Researcher: A tyrosine stands out on the helical face of our target, 2-iminobutanoate/2-iminopropanoate deaminase from Burkholderiales, and a 65-residue minibinder is designed against that face.

The target sequence is: MASSPASPRVVVPTKALPAPRFRYSPVVVAHPFAFVSGLVGLDPATGALATGGAYGQTVQILANFTALLQEQGWSLSQLVVARLFCTSPDGAASMNQAWEELFKDEVPPARTSVIVAGLPLGAEVEIEFQLVLTQGA

The starting binder is: SREAEIERAIARVNFRAILIERDNGGVTAEQVRELIEKLVPESEFERARRAAEEFARRHGYRIVN

Backbone model:
């Protein structure tokens, strides 16, 4: 965790996200900011990609992200930036459907959305999140 | 394809159910049934019900009642 009072960042332990399959930290806080590594649509219990294509994978990402928020006592209103990566335009449209459902009654964050040549683990969608923790906490 | 559309509909049910659970501290079998009836073709209701129960289990919540 925090190794000393002088450390500029803390790796946050979490049960809401699958264990990382590569060498990186899933959640890092450099107060007042939290950085969530790009998530792909992995079931946290099995480590398998969700079915249902880009839409289903996005649902899994957003379910994992909202579980992380609940676990940490963070809120969706603290999300300031999301960066969305898809491997195809049809996938991006499907991802956007799930995204709009999450934010139907919420103010959405700033957003970048791009098409990329490929994503890890054969994923069709990846989402990176940045939060500010000083609002409401 | 039709199979992809069914999977998408089931994913939508699961997403709406977890949002209800988060917002209310629980989600009922009646609420999930209503989502399925709204979003999934009738021929696939039982498949969607089983998928919702599995999704809840994997995400650590229960569909009550």
């Amino acid at each position: 965790m925090a190794s000393s009072p002088a450390s500029p960042r803390v790796v946050v332990p979490t049960k809401a996200l699958p264990a990382p399959r590569f060498r990186y930290s899933p959640v890092v806080v450099a107060h007042p900011f939290a950085f969530v590594s790009g998530l792909v649509g992995l079931d946290p219990a099995t480590g398998a990609l969700a079915t249902g294509g880009a839409y289903g994978q996005t649902v899994q990402i957003l379910a994992n992200f909202t579980a992380l928020l609940q676990e940490q006592g963070w809120s969706l209103s603290q999300l300031v930036v999301a960066r969305l990566f898809c491997t195809s335009p049809d996938g991006a449209a499907s991802m956007n459907q799930a995204w709009e459902e999450l934010f139907k009654d919420e103010v959405p964050p700033a957003r970048t959305s791009v098409i990329v040549a490929g994503l890890p683990l054969g994923a069709e969608v990846e989402i990176e999140f940045q939060l500010v923790l000083t609002q409401g906490a | 394809s039709r199979e992809a559309e069914i999977e998408r509909a089931i994913a939508r049910v699961n997403f709406r159910a977890i949002l209800i659970e988060r917002d209310n501290g629980g989600v009922t079998a009646e609420q999930v049934r209503e989502l399925i009836e709204k979003l999934v073709p009738e021929s696939e209701f039982e498949r969607a019900r089983r998928a919702a129960e599995e999704f809840a289990r994997r995400h650590g919540y229960r569909i009550v009642n």

Modeller: Every structure and binding effect here is a computed estimate, with no experiment behind it. Each variant is compared with the parent sequence, meaning the best design up to that point.

Researcher: Leu19, in the binder's first helix, rests against target Leu102. With asparagine in place of Leu19, is the binder likely to gain or lose affinity?

Modeller: Likely to lose a great deal. The variant has no reliable predicted position on the target, so its contacts are unknown. Presumably a small polar amide is a poor substitute in a hydrophobic pairing of two leucines. Leu19 stays.

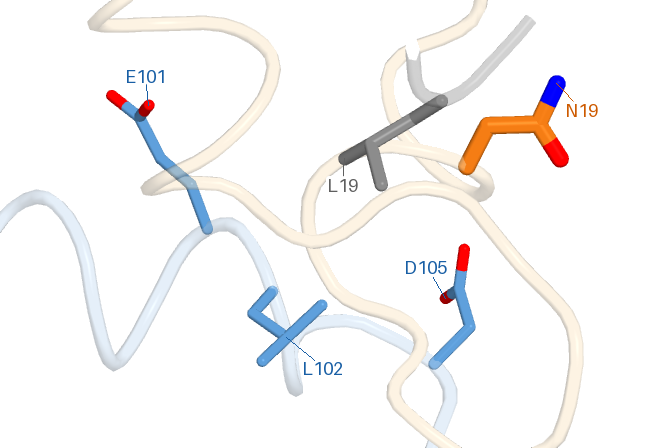
Asparagine (orange) in place of binder Leu19 (gray), overlaid on the parent's pose, with target Glu101, Leu102 and Asp105 in blue. Dashes in these pictures mark polar contacts in a single prediction; the discussion ignores those that don't recur across predictions.

Researcher: Further along that helix, Arg22 lies against target Thr66. Does valine in place of Arg22 weaken or strengthen binding?

Modeller: It sharply weakens predicted binding, and no trustworthy bound arrangement emerges. Valine may be too short to reach Thr66, and branching next to the backbone makes it less comfortable in a helix.

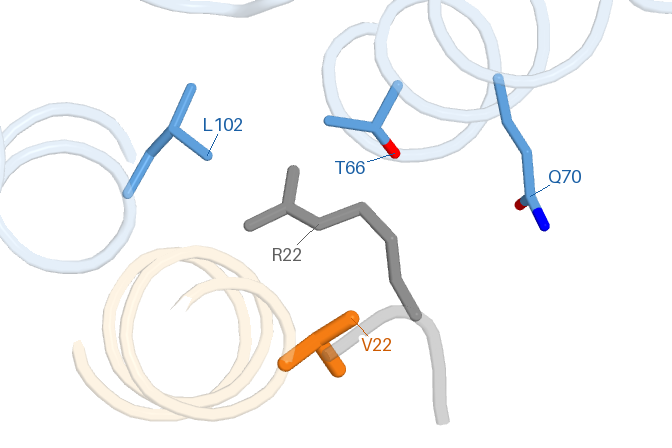
Valine in place of binder Arg22, overlaid on the parent's pose, with target Thr66, Gln70 and Leu102.

Researcher: Ala11, also in the first helix, touches target Tyr55. Is binding enhanced by phenylalanine in place of Ala11?

Modeller: No, it is predicted to be diminished. The binder's placement becomes uncertain, so I can only infer that a methyl group fits beside the tyrosine where a whole ring would crowd it.

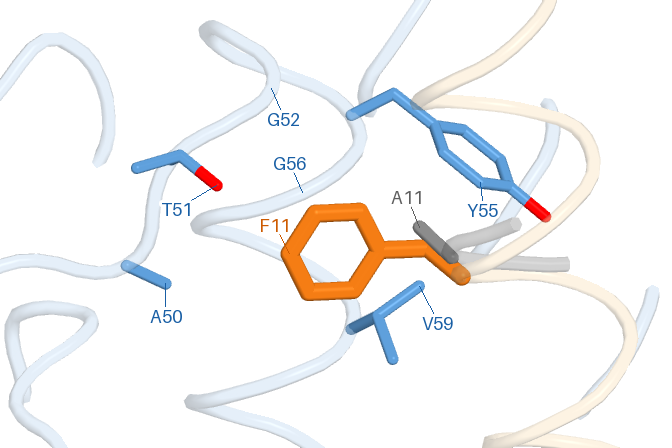
Phenylalanine in place of binder Ala11, with target Gly52, Tyr55, Gly56 and Val59.

Researcher: In the binder's third helix, His59 touches target Pro44 and hydrogen-bonds to target Gln60. Which binds more tightly, the parent sequence or a variant with leucine in place of His59?

Modeller: Neither; they look equivalent in the predictions. Leucine gives up both contacts and leans on target Ala63, perhaps an even trade. The parent sequence is still the starting design.

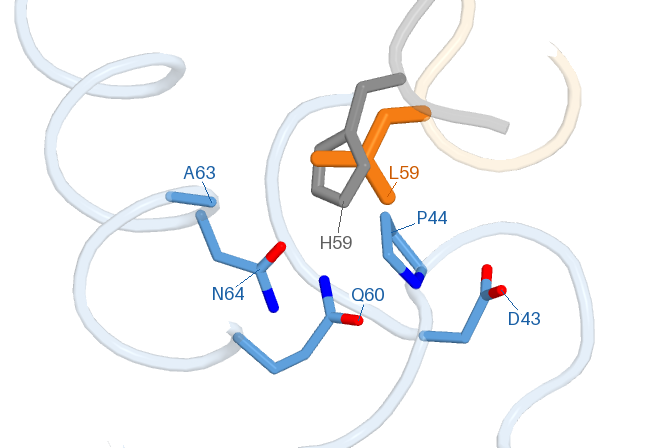
Leucine in place of binder His59, with target Pro44, Gln60 and Ala63.

Researcher: Arg16, in the binder's first helix, has no consistent contact with the target. Summarise the binding consequence of leucine in place of Arg16.

Modeller: Enhanced binding is predicted. Leu16 settles against target Glu101. Although glutamate ends in a charge, its stem is nonpolar, and leucine plausibly covers that part. This mutation is carried forward.

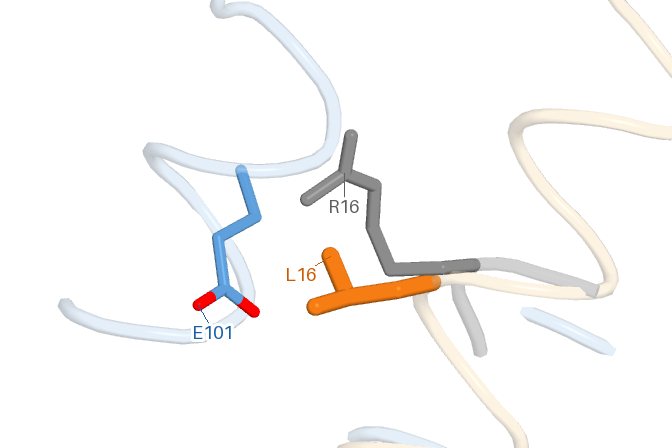
Leucine in place of binder Arg16, with target Glu101.

Researcher: In this new parent sequence, binder His59 hydrogen-bonds to target Gln60 and touches target Ala63. Assess whether glutamine in place of His59 is likely to gain or lose affinity.

Modeller: Likely to gain, by the prediction. Yet Gln59 only grazes the target's Pro44, Gln60, Ala63 and Asn64, so the contacts do not explain the gain. Gln59 joins Leu16 in the parent sequence.

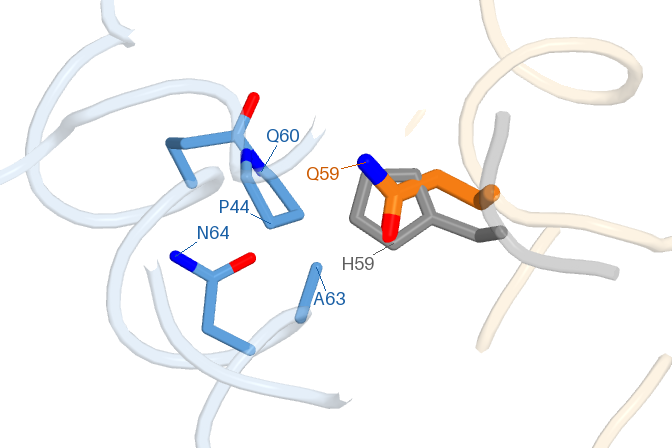
Glutamine in place of binder His59, with target Pro44, Gln60, Ala63 and Asn64.

Researcher: Ile18, in the binder's first helix, just brushes target Ala63. Does alanine in place of Ile18 weaken or strengthen binding?

Modeller: It weakens modelled binding. Alanine keeps no lasting contact with the target, which suggests that even the isoleucine's marginal reach is worth something. The mutation is dropped.

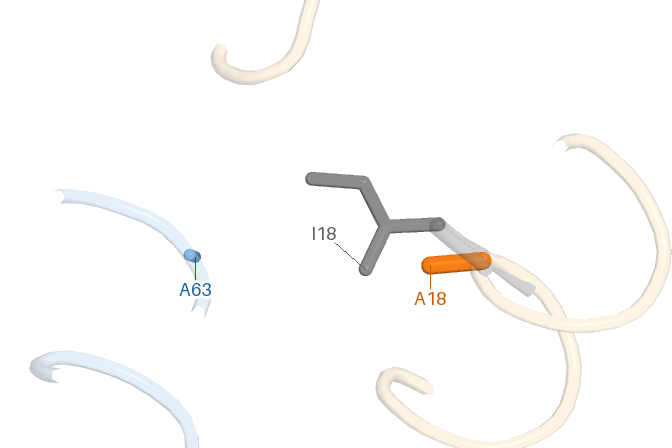
Alanine in place of binder Ile18, with target Ala63.

Researcher: At that same light contact with target Ala63, is binding enhanced by phenylalanine in place of Ile18?

Modeller: Yes, the predicted enhancement is large. The ring lies across the target's Ala63 and Thr66. Elsewhere, binder Leu19 now meets target Glu101, and binder Phe55 meets target Val59. The short target side chains probably leave room for a broad ring, which may help seat the rest of the binder. The parent sequence now carries Leu16, Phe18 and Gln59.

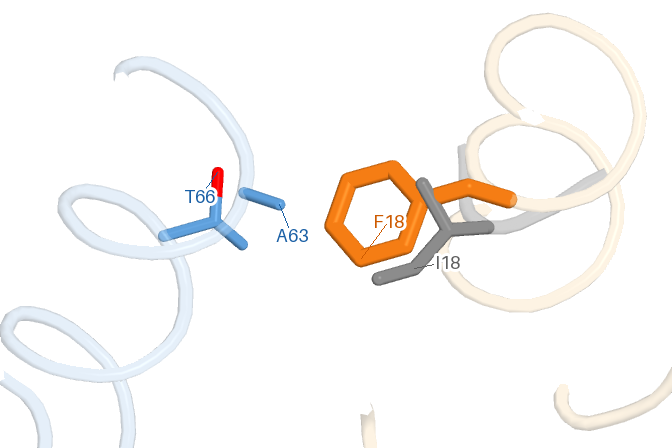
Phenylalanine in place of binder Ile18, with target Ala63 and Thr66.

Researcher: Phe15, in the binder's first helix, nestles among the target's Val59, Leu62, Ala98, Glu101 and Leu102. Compare leucine in place of Phe15 with the parent sequence: which binds more tightly?

Modeller: The parent sequence, by a wide predicted margin. Leucine still reaches Val59, Ala98 and Glu101 but loses both target leucines. Being hydrophobic is apparently not enough here; the side chain also has to fill the pocket.

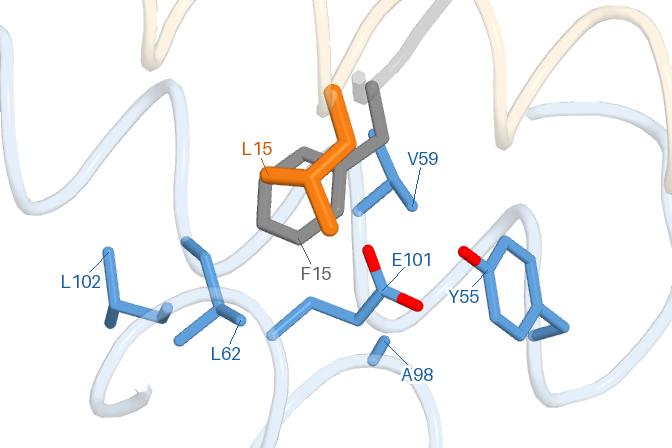
Leucine in place of binder Phe15, with target Val59, Leu62, Ala98, Glu101 and Leu102.

Researcher: Early in the binder's first helix, Arg8 lies along target Tyr55 and hydrogen-bonds to target Ser94 and Gln97. What is the consequence of tyrosine in place of Arg8?

Modeller: Binding is expected to be essentially unaltered. The new tyrosine retains the Tyr55 contact and a hydrogen bond to Gln97, but none to Ser94. That bond may count for little, or the ring may make up for it. Arg8 stays.

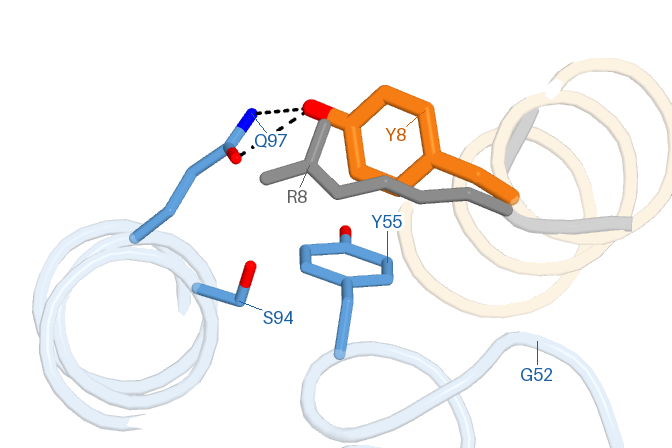
Tyrosine in place of binder Arg8, with target Tyr55, Ser94 and Gln97.

Researcher: One turn on, binder Arg12 touches target Tyr55 and forms a salt bridge with target Glu101. Is a variant with glutamate in place of Arg12 likely to gain or lose affinity?

Modeller: It is predicted to lose heavily. Glu12 still touches Tyr55 and picks up a hydrogen bond to target Gln97, but it puts a negative charge near Glu101. Binder Arg8 also loses its bond to target Ser94. Turning attraction into repulsion is probably the main cost.

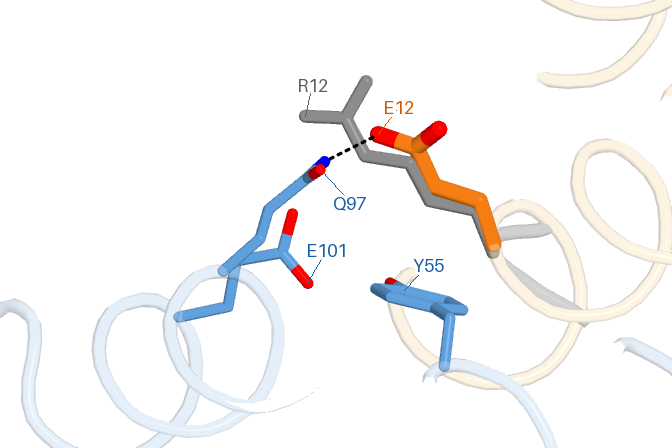
Glutamate in place of binder Arg12, with target Tyr55, Gln97 and Glu101.

Researcher: Binder Leu16 rests on target Glu101. Does proline in place of Leu16 weaken or strengthen binding?

Modeller: It greatly weakens computed binding, leaving no dependable picture of the complex. Proline lacks the backbone amide hydrogen that a helix relies on, so it may distort the helix bearing most of the interface.

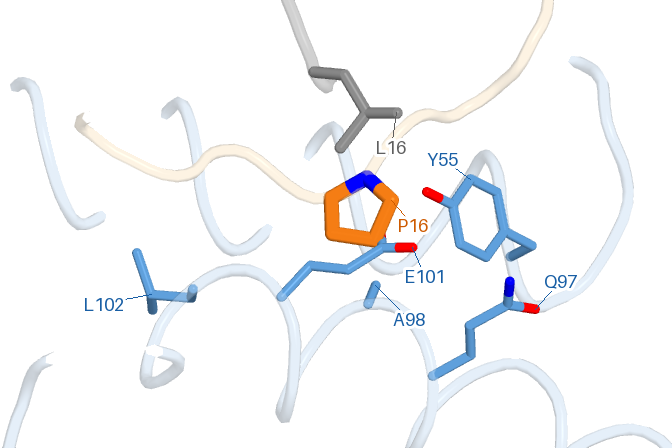
Proline in place of binder Leu16, overlaid on the parent's pose, with target Ala98, Glu101 and Leu102.

Researcher: Binder Leu19 now sits against both Glu101 and Leu102 of the target. Is binding enhanced by glutamate in place of Leu19?

Modeller: No, predicted binding is severely diminished, and where the variant would sit is unclear. As with asparagine, a polar group likely spoils a hydrophobic contact, and this one could also repel Glu101.

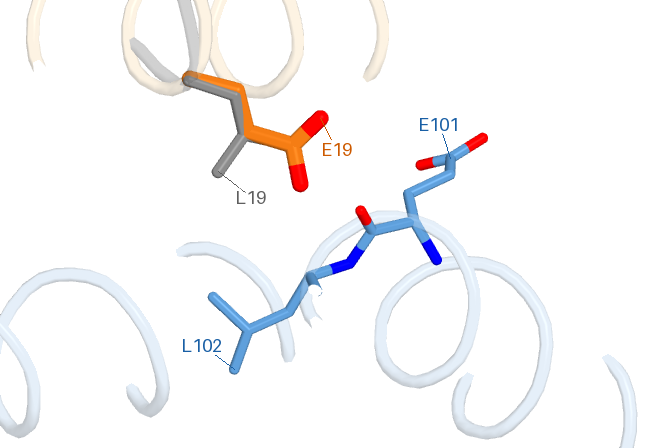
Glutamate in place of binder Leu19, overlaid on the parent's pose, with target Glu101 and Leu102.

Researcher: Return to binder Phe15, amid the target's Val59, Leu62, Ala98, Glu101 and Leu102. Which binds more tightly, the variant with tyrosine in place of Phe15 or the parent sequence?

Modeller: The parent sequence does, as modelled. Tyrosine keeps Val59, Ala98 and Glu101 and hydrogen-bonds to the target backbone at Ala98 and Leu102, but the close fit against Leu62 and Leu102 is gone. The new bonds seem not to repay the cost of accommodating a hydroxyl, though the setback is smaller than with leucine.

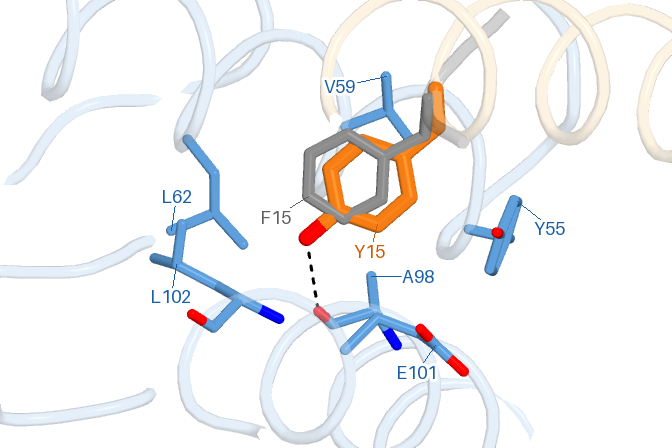
Tyrosine in place of binder Phe15, with target Val59, Leu62, Ala98, Glu101 and Leu102.

Researcher: Binder Phe18 covers target Ala63 and Thr66. Summarise what asparagine in place of Phe18 does to binding.

Modeller: Much reduced binding is predicted. Asparagine only skims those two residues, and a new contact between binder Phe55 and target Ala63 does not rescue it. The amide is probably too small and polar to stand in for the ring.

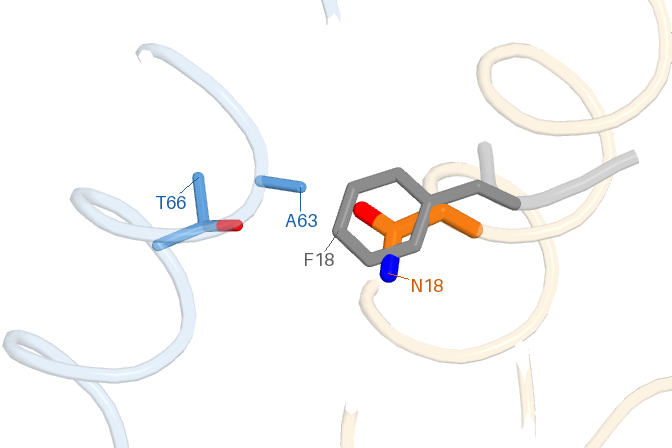
Asparagine in place of binder Phe18, with target Ala63 and Thr66.

Researcher: Over the same target pair, Ala63 and Thr66, assess serine in place of Phe18. Is a gain or a loss of affinity likely?

Modeller: A large loss is expected. Serine makes no sustained contact with the target. Taken with alanine, isoleucine and asparagine, this suggests that the position rewards nonpolar bulk that can span the gap.

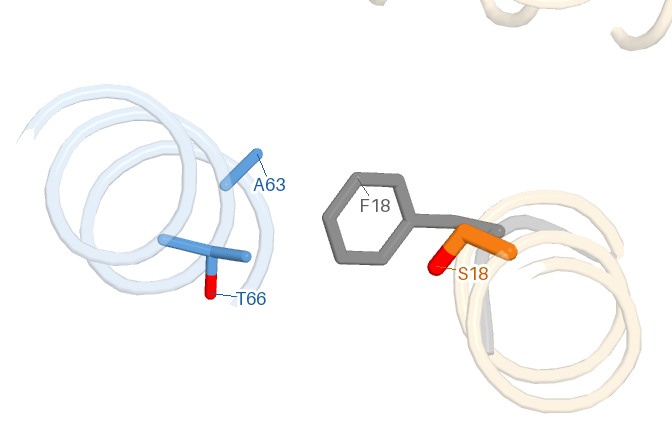
Serine in place of binder Phe18, with target Ala63 and Thr66.

Researcher: Phe55, in the binder's third helix, leans on target Val59. Does tyrosine in place of Phe55 weaken or strengthen binding?

Modeller: It weakens predicted binding drastically. The binder's new tyrosine makes only glancing contact with target Val59 and Ala63. Binder Phe18 also loses its hold on Ala63, and binder Asp23 comes near the similarly charged target Asp105. The extra hydroxyl may shift the binder enough to disturb the interface well beyond its own position.

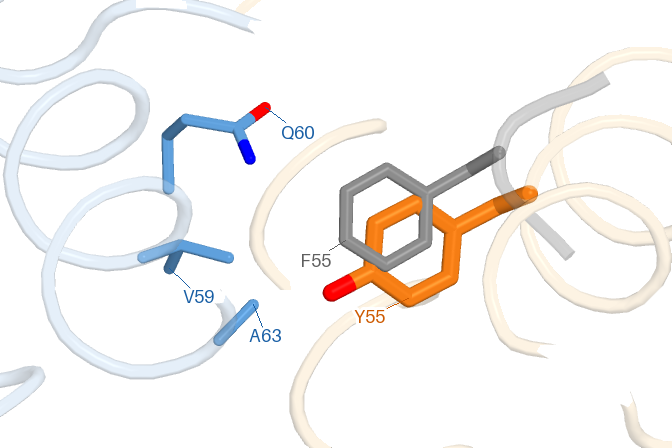
Tyrosine in place of binder Phe55, with target Val59, Gln60 and Ala63.

Researcher: Back at binder Leu16, which touches target Glu101, is binding enhanced by valine in place of Leu16?

Modeller: No, it is diminished in the prediction. Valine has no regular contact with the target, although binder Arg22 regains its contact with target Thr66. Valine's shorter reach and lower helix preference could both contribute.

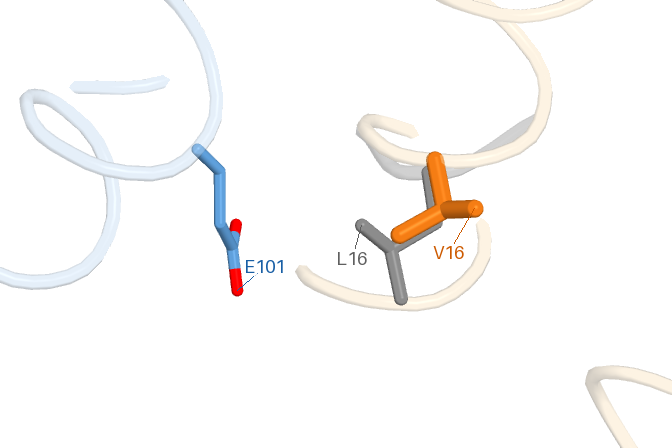
Valine in place of binder Leu16, with target Glu101.

Researcher: Take binder Phe55 again, against target Val59. Compare leucine in place of Phe55 with the parent sequence: which binds more tightly?

Modeller: The parent sequence is predicted to bind far more tightly. Leucine fails to stay in touch with the target. Given the tyrosine result too, the position seems to need the length of a ring without a polar tip.

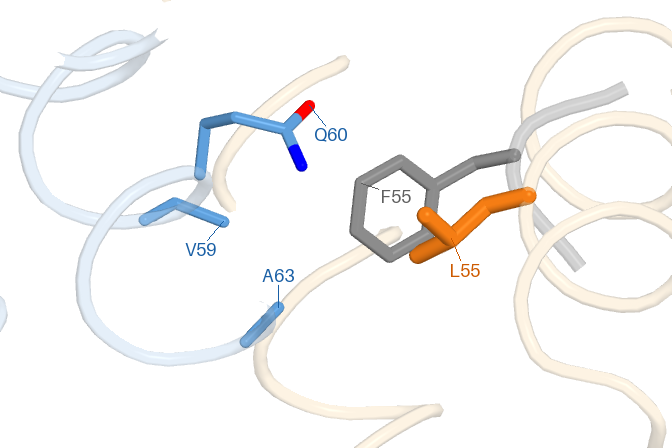
Leucine in place of binder Phe55, with target Val59, Gln60 and Ala63.

Researcher: Which design ranks highest overall?

Modeller: The one with leucine in place of Arg16, phenylalanine in place of Ile18 and glutamine in place of His59. It is predicted to bind far better than the starting design, and its interface is modelled with confidence.

Its sequence is: SREAEIERAIARVNFLAFLIERDNGGVTAEQVRELIEKLVPESEFERARRAAEEFARRQGYRIVN

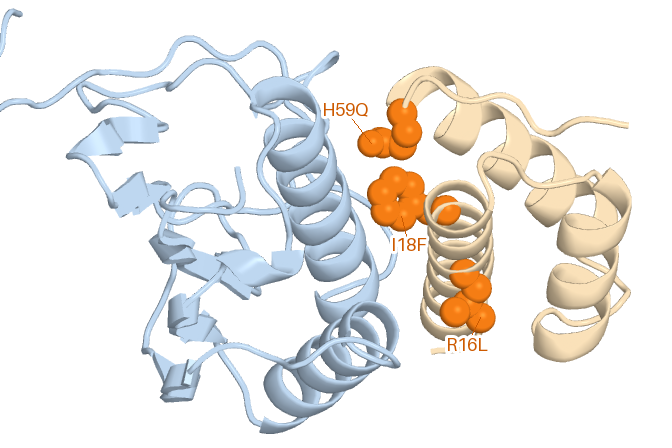
The whole final complex, with the target pale blue, the binder pale orange and binder Leu16, Phe18 and Gln59 as orange spheres.

Researcher: What does this target want from a binder?

Modeller: The predictions favor a hydrophobic strip on an unbroken first helix. Binder Phe15 fills the pocket around target Val59, Leu62 and Leu102, while Phe18 covers target Ala63 and Thr66. Leucines at binder positions 16 and 19 lie against target Glu101, with Leu19 also reaching target Leu102. From the third helix, binder Phe55 adds a ring against target Val59.

Around that strip, they favor a small Ala11 beside target Tyr55 and a positive Arg12 opposite target Glu101. Binder position 8 accepts arginine or tyrosine, and glutamine does best of the residues compared at 59, for unclear reasons. Binder Arg58 forms a salt bridge with target Asp43, but no variant tests its worth.

On the binder, they argue against leucine or tyrosine at 15 and 55, small or polar residues at 18, polar residues at 19, a bulky ring at 11, negative charge at 12, proline at 16, and valine at 16 or 22. At the centre of this site, the predictions reward a close nonpolar fit over added hydrogen bonds.